A binder for this site on the ArnR1-like winged helix-turn-helix domain-containing protein from Methanomicrobia has to cover a largely helical patch of aliphatic and aromatic side chains bordered by arginines, lysines and acids. Burying that nonpolar surface risks taking water away from the polar groups around it, which then need other partners.

Target sequence: MNTEGMPLWKGTLDIPPKIGDDTKKMKRGVSTRSRWEIIQDILDVIVTTENRAKKTRIMKMAYLDWKNFQRHFGFLIDSGFIVEIDDPSEGTVYGLTRRGKELRSKLKDLELVVSV

Starting minibinder, 93 residues: MSKKDDEEFKKLLKEAKRIFEELEKLMKSKGLEEFLDDELFKKLIKKFGELKKYAKKASRETRKEFLKFIERIIRSFDDLVDPVFEDKEEEEQ

Modelled complex:
Amino acid sequence: MNTEGMPLWKGTLDIPPKIGDDTKKMKRGVSTRSRWEIIQDILDVIVTTENRAKKTRIMKMAYLDWKNFQRHFGFLIDSGFIVEIDDPSEGTVYGLTRRGKELRSKLKDLELVVSV
Amino acid sequence: MSKKDDEEFKKLLKEAKRIFEELEKLMKSKGLEEFLDDELFKKLIKKFGELKKYAKKASRETRKEFLKFIERIIRSFDDLVDPVFEDKEEEEQ
């Protein structure tokens, strides 16, 4: 593993990549999200859709491919943070349980810790 | 550049690290929900509020240490919320 967020080397060749000042675009650049940020985004999408969101909408709005979505979404369901709701008019939708709302709240607090 | 402010920041950072080390023990034994509901997590959040007051005044070296600590927190939490990582740890009995 080379330098954390630094160019690969120091004494070798200076490679001035189009480094792109990566620094401030973490949230928009979905590909660099930490796993807890991905979970937070999933929970946020559900809440902002009135706690009744379709699975594919959650995946799209959280900017996840299917494989990563299934991994994190499955963890949240299996752990009891998200519940499946069979709605006669809307079909299968998903909402946060009480534990899911508490997790979301705690992740907001964690964000305050790690954002400088 | 206040030398006293930098020393206060280092003191607060040391306290935050101690709190987080205790939290890591709880995470390892009790899992994600206990980590987020624990009183230690609340103490850590409060300590970080204090740390941020001094962050702009801290020396470059001290800020670098602070950022490394934040990376450690992120990594520890990511490990906790990733349900599948390595084949050896997924062996069910």

The structures and outcomes described here all come from computation, and none has been checked by experiment.

At the start, the binder's second helix lays F41, I45 and F48 along the target's C-terminal helix, from K106 to V113. Its third helix reaches target V114 through I70 and I74, and the region around target R35 and W36 through F77, D78, D79 and V81. Every replacement below is in the binder.

The first mutant, R60K with F85I, leaves predicted binding about the same. Neither position, in the third helix and the tail loop respectively, touches the target consistently before or after. The starting design is kept.

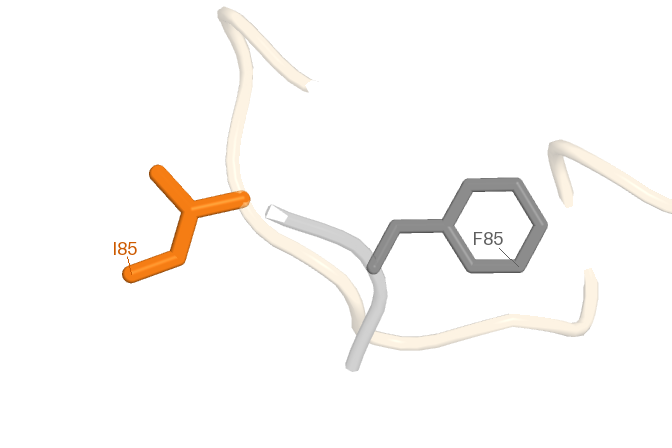
F85I, with the old binder laid onto the new pose and no target residue near enough to draw; close-ups show old side chains in gray, new ones in orange and target residues in blue. Here and below, any dashes link polar atoms that lie close in one sampled model; some don't hold up in repeat predictions, and the text doesn't count them.

F41W with D82E is predicted to improve binding. The larger W41 still lies against target K106 and D109, but also reaches L110 and hydrogen-bonds to D109, as an indole can and a phenyl ring cannot. Just beyond the third helix, E82 stays against target R35 and trades the aspartate's salt bridges to R35 and R71 for a hydrogen bond to H72. Either replacement could be responsible, and both are carried forward.

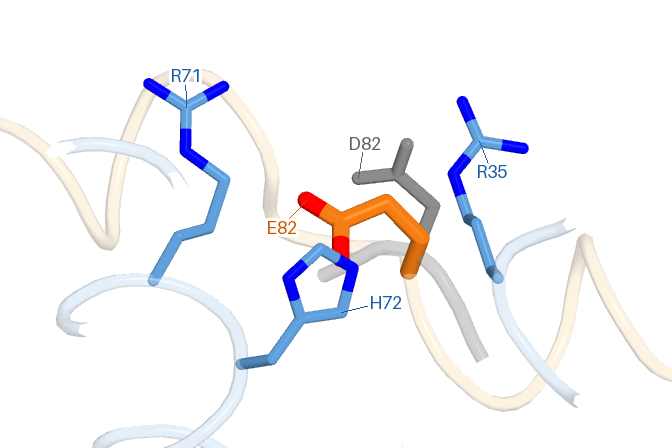
D82E with target R35, R71 and H72.

Combining E33Q, F48L and E89Y makes little difference to the modelled interaction. Loop residue Q33 turns a salt bridge with target R99 into a hydrogen bond, and also meets F81 and the S79 backbone. L48 keeps the contact with target V113, while Y89 gives up the glutamate's salt bridges to K67 and R71. The binder shifts and its W41 leaves target D109. Gains and losses may cancel, and the mutant is set aside.

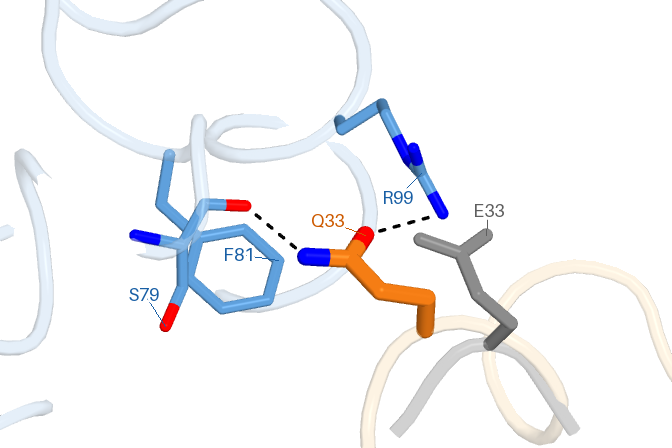
E33Q with target S79, F81 and R99.

With I74S alone, the modelled interaction gets stronger. This third-helix position stops touching target V114 and hydrogen-bonds to W36, while binder D78 gains contact with target S34. A small hydroxyl probably suits the space beside the tryptophan better than a branched hydrocarbon does. This becomes the best design so far.

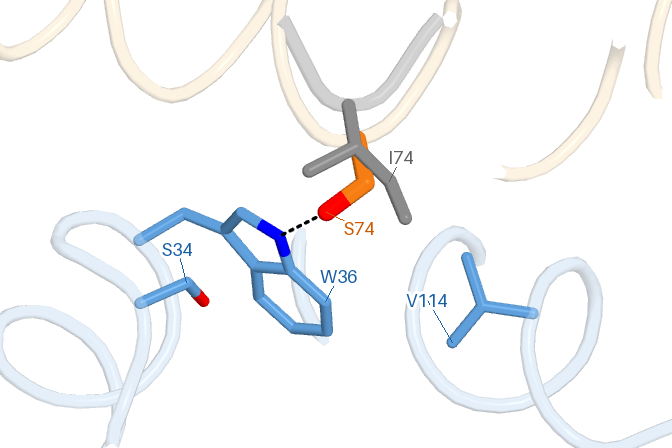
I74S with target S34, W36 and V114.

D78K, one helical turn further on, is predicted to diminish binding sharply. The aspartate sits against target S34 and R35 and hydrogen-bonds to the backbone of R35 and W36. With lysine, no reliable binding pose emerges. The likely reason is that a short carboxylate accepts hydrogen bonds from exposed amides at the start of a target helix, whereas lysine cannot accept them and brings positive charge toward R35. D78 stays.

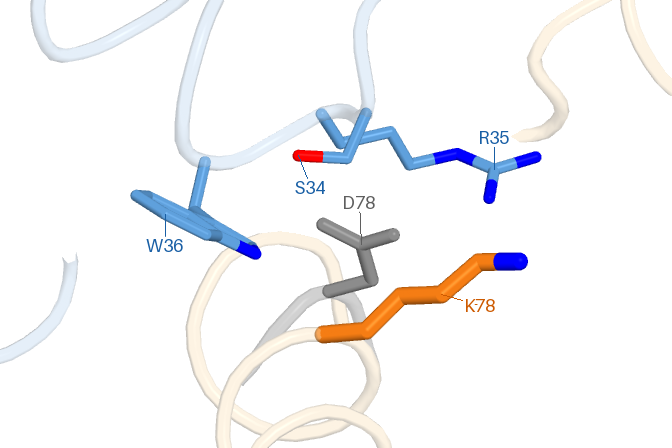
D78K with target S34, R35 and W36.

The mutant carrying E33S, F77D, D78N and V81S is also predicted to impair binding severely, and its placement on the target is uncertain. It removes F77 from target W36 and L110, and V81 from R35, W36, I39 and F75, putting polar groups against largely nonpolar surface. It also neutralizes position 78 and shortens the side chain that touched target R99. The blame cannot be divided, and all four replacements are dropped.

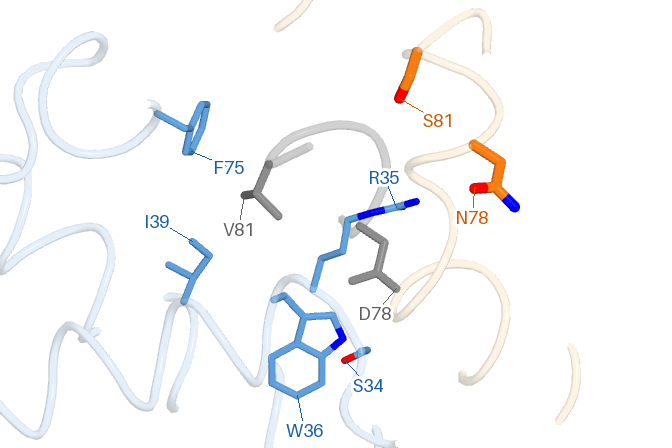
D78N and V81S laid onto the earlier design's pose, with target S34, R35, W36, I39 and F75.

Together, D37L, I70Q and K88V are predicted to boost binding. Positions 37 and 88 have no lasting contact in either form. In the third helix, I70 touched target V114 and V116; Q70 keeps V114 and hydrogen-bonds to the backbone of V113 and S115. Binder K52 also gains a hydrogen bond to target S115. Satisfying polar groups at the end of the target helix is a plausible explanation, though I70Q is not isolated. All three are kept.

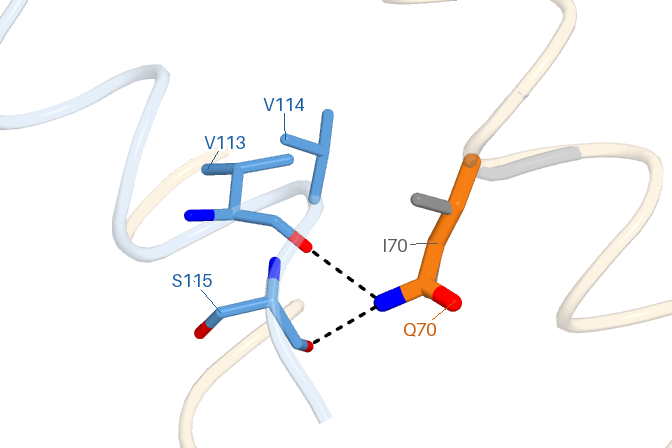
I70Q with target V113, V114 and S115, the old binder laid onto the new pose.

Predicted binding barely changes with F48M. Methionine covers target V113 as phenylalanine did, while binder I45 gains contact with that valine and I73 loses it. The position seems to need only a nonpolar side chain, so F48 remains for now.

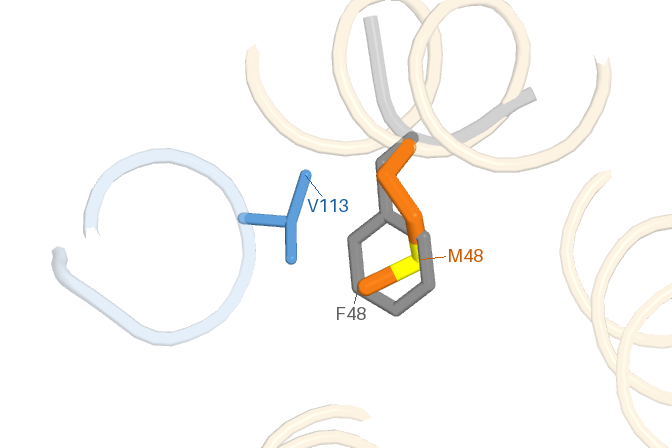
F48M with target V113.

The modelled interaction gets weaker with L36H and K52L, both in the second helix. L36 lay against target E102, L103 and K106, with its backbone hydrogen-bonded to K106; H36 holds none of these. L52 touches target V116 but cannot make the lysine's hydrogen bonds to L112 and S115. The binder moves, and its Q70 loses the S115 backbone. Either end of the helix may have loosened, and neither replacement is retained.

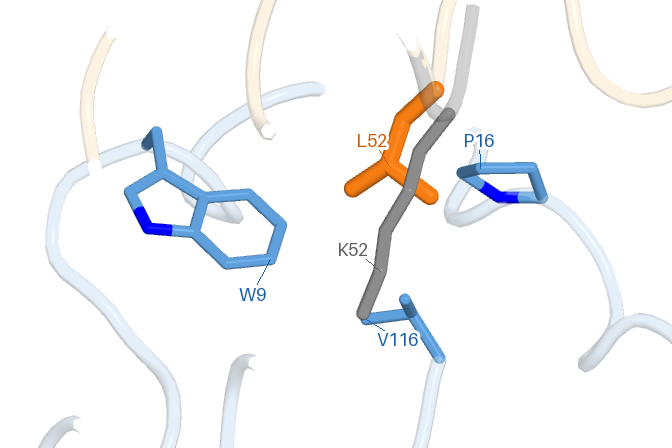
K52L with target W9, P16 and V116, the old binder laid onto the new pose.

E33Y, F48I, F77Y and L80N together are predicted to impair binding greatly. The binder adopts another pose: I48 and Y77 leave target V113, W36 and L110 for W9, and Y33 exchanges the R99 salt bridge for contact with L103. Position 80 stays out of contact. A hydroxyl at 77 may fit poorly in the original nonpolar site, but the other changes obscure the cause. The mutant is discarded.

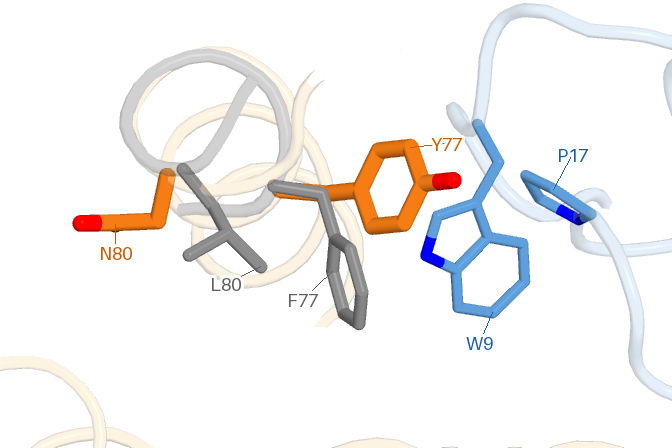
F77Y and L80N with target W9 and P17, the old binder laid onto the new pose.

E33F, E82I and E91D leave the modelled interaction essentially level. F33 rests on target L103, and I82 on R35, H72 and F75, at the cost of the glutamates' salt bridges to R99 and R71. Position 91 remains away from the target. Nonpolar contact appears to substitute for ion pairs at these loop positions, and the best design so far stands.

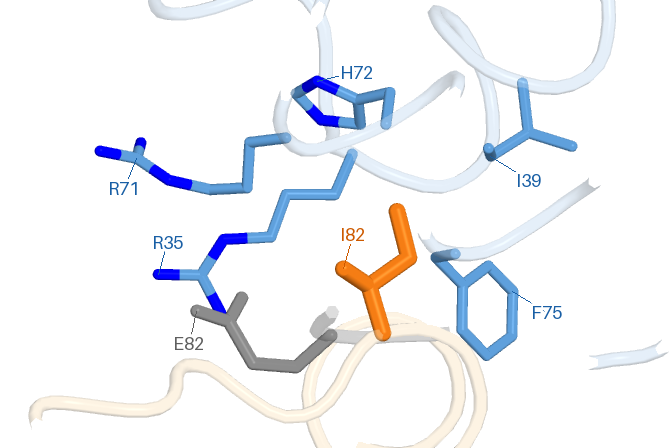
E82I with target R35, I39, R71, H72 and F75.

Predicted binding falls steeply with L36F, I73K, D78E and D87M, and the binder has no dependable pose. F36 adds bulk where leucine met target E102, L103 and K106, and K73 puts a charge where isoleucine covered V113 and V114. E78 keeps the negative charge but may be too long for the backbone hydrogen bonds to target R35 and W36. D87 had no regular partner. No single cause is established, and none of these is adopted.

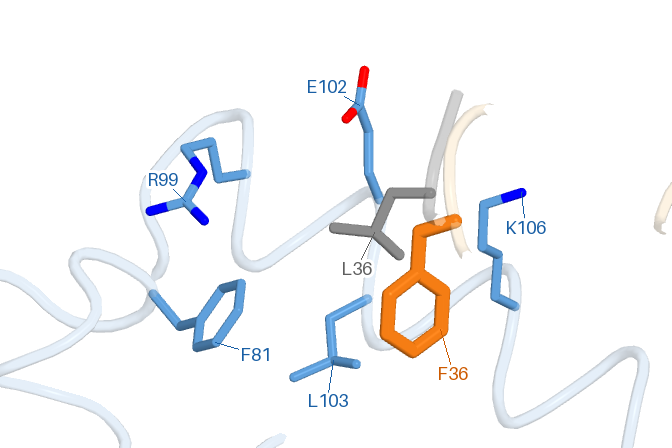
L36F with target F81, R99, E102, L103 and K106.

E82Q with E92D has no clear effect on predicted binding. Q82 stays against target R35 without the salt bridge to R71, binder F85 picks up target H72 and F75, and position 92 remains uninvolved. Charge at 82 again looks dispensable, but nothing is gained and the glutamates stay.

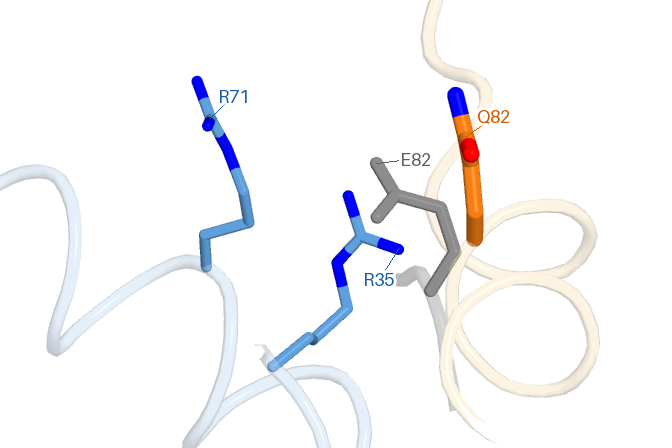
E82Q with target R35 and R71.

With E33W, K52R and V81R, the modelled interaction gets much weaker. W33 spreads over target F75, F81 and L103 in place of the R99 salt bridge, and R52 holds the L112 backbone but loses S115. R81 abandons the valine's contacts with target W36 and I39 and only grazes R35, which could repel it. The binder shifts, and its L36 loses the hydrogen bond to target K106. The new aromatic contacts evidently do not compensate, so the mutant is dropped.

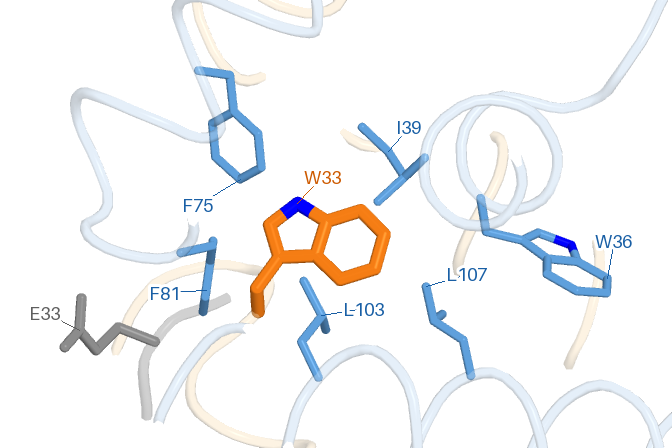
E33W with target W36, I39, F75, F81, L103 and L107, the old binder laid onto the new pose.

I45V, F48M, A55Y and F85Y are together predicted to improve binding. Along the second helix, V45 keeps target D109 and adds V113, which M48 and now W41 also touch. Y55 reaches target V116, where alanine made no lasting contact. Position 85 only brushes target R71 either way. Since F48M alone made little difference, the gain probably involves the others, perhaps through fuller cover of the target's C-terminus. All four are carried forward.

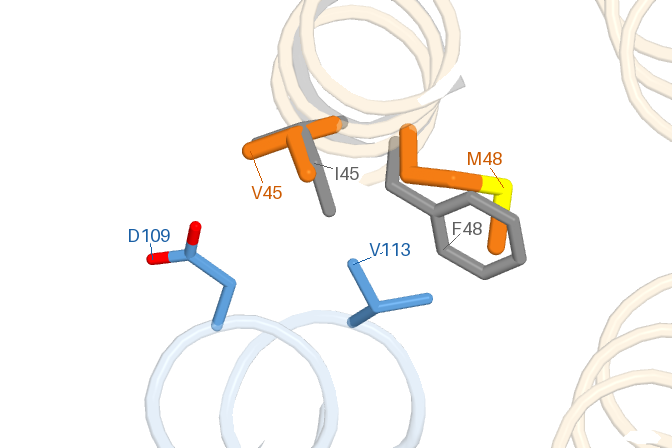
I45V and F48M with target D109 and V113.

The combination of D38W, K52I, Y55K and S74F is predicted to diminish binding drastically, and no pose can be trusted. It removes D38's salt bridge to target K106, along with its possible repulsion from E102, and takes away the ring on V116. I52 cannot hydrogen-bond to target L112 and S115, and F74 puts bulk where serine bonded to W36. Any of these could contribute, and all are rejected.

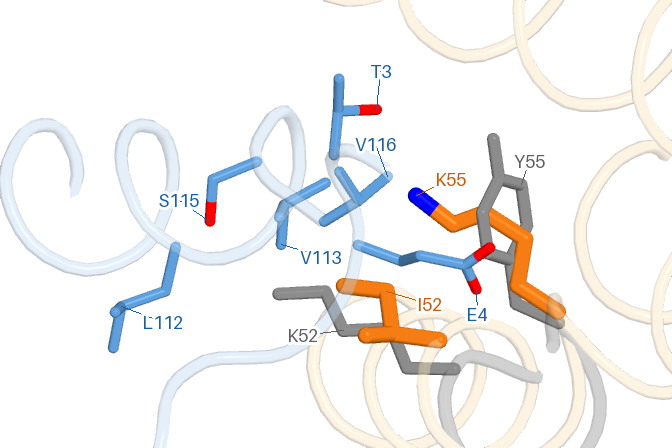
K52I and Y55K laid onto the earlier design's pose, with target T3, E4, L112, V113, S115 and V116.

The best design overall carries D37L, F41W, I45V, F48M, A55Y, I70Q, I74S, D82E, F85Y and K88V. It is predicted to bind far better than the start, with a confidently modelled interface.

Final sequence: MSKKDDEEFKKLLKEAKRIFEELEKLMKSKGLEEFLLDELWKKLVKKMGELKKYYKKASRETRKEFLKFQERISRSFDDLVEPVYEDVEEEEQ

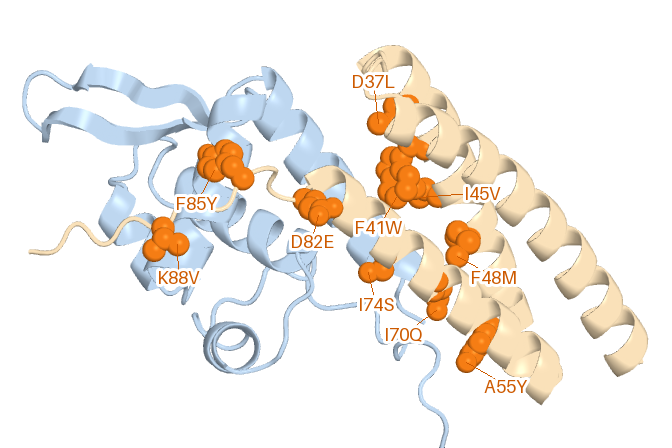
The final complex, with the target in pale blue, the binder in pale orange and side chains that differ from the start as orange spheres.

The predictions favor aspartate at binder position 78, facing the backbone of target R35 and W36, and serine at 74, bonding to W36. These two preferences rest on single replacements, while most others are inferred from combinations. Nearby, nonpolar F77 and V81 cover target W36, L110, I39 and F75, and D79 pairs with R35.

Along the target's C-terminal helix, the predictions favor tryptophan at binder position 41 against D109 and L110, nonpolar residues at 45, 48 and 73 around V113, and tyrosine at 55 on V116. Hydrogen-bond donors K52 and Q70 serve the target backbone at that helix's end. Position 48 accepts phenylalanine or methionine, and loop positions 33 and 82 appear to tolerate some neutral side chains. The changes to avoid are lysine at 78 and, less certainly, any other departure from aspartate there, polar residues at 73, 77 or 81, bulk at 74, and the loss of L36 or K52.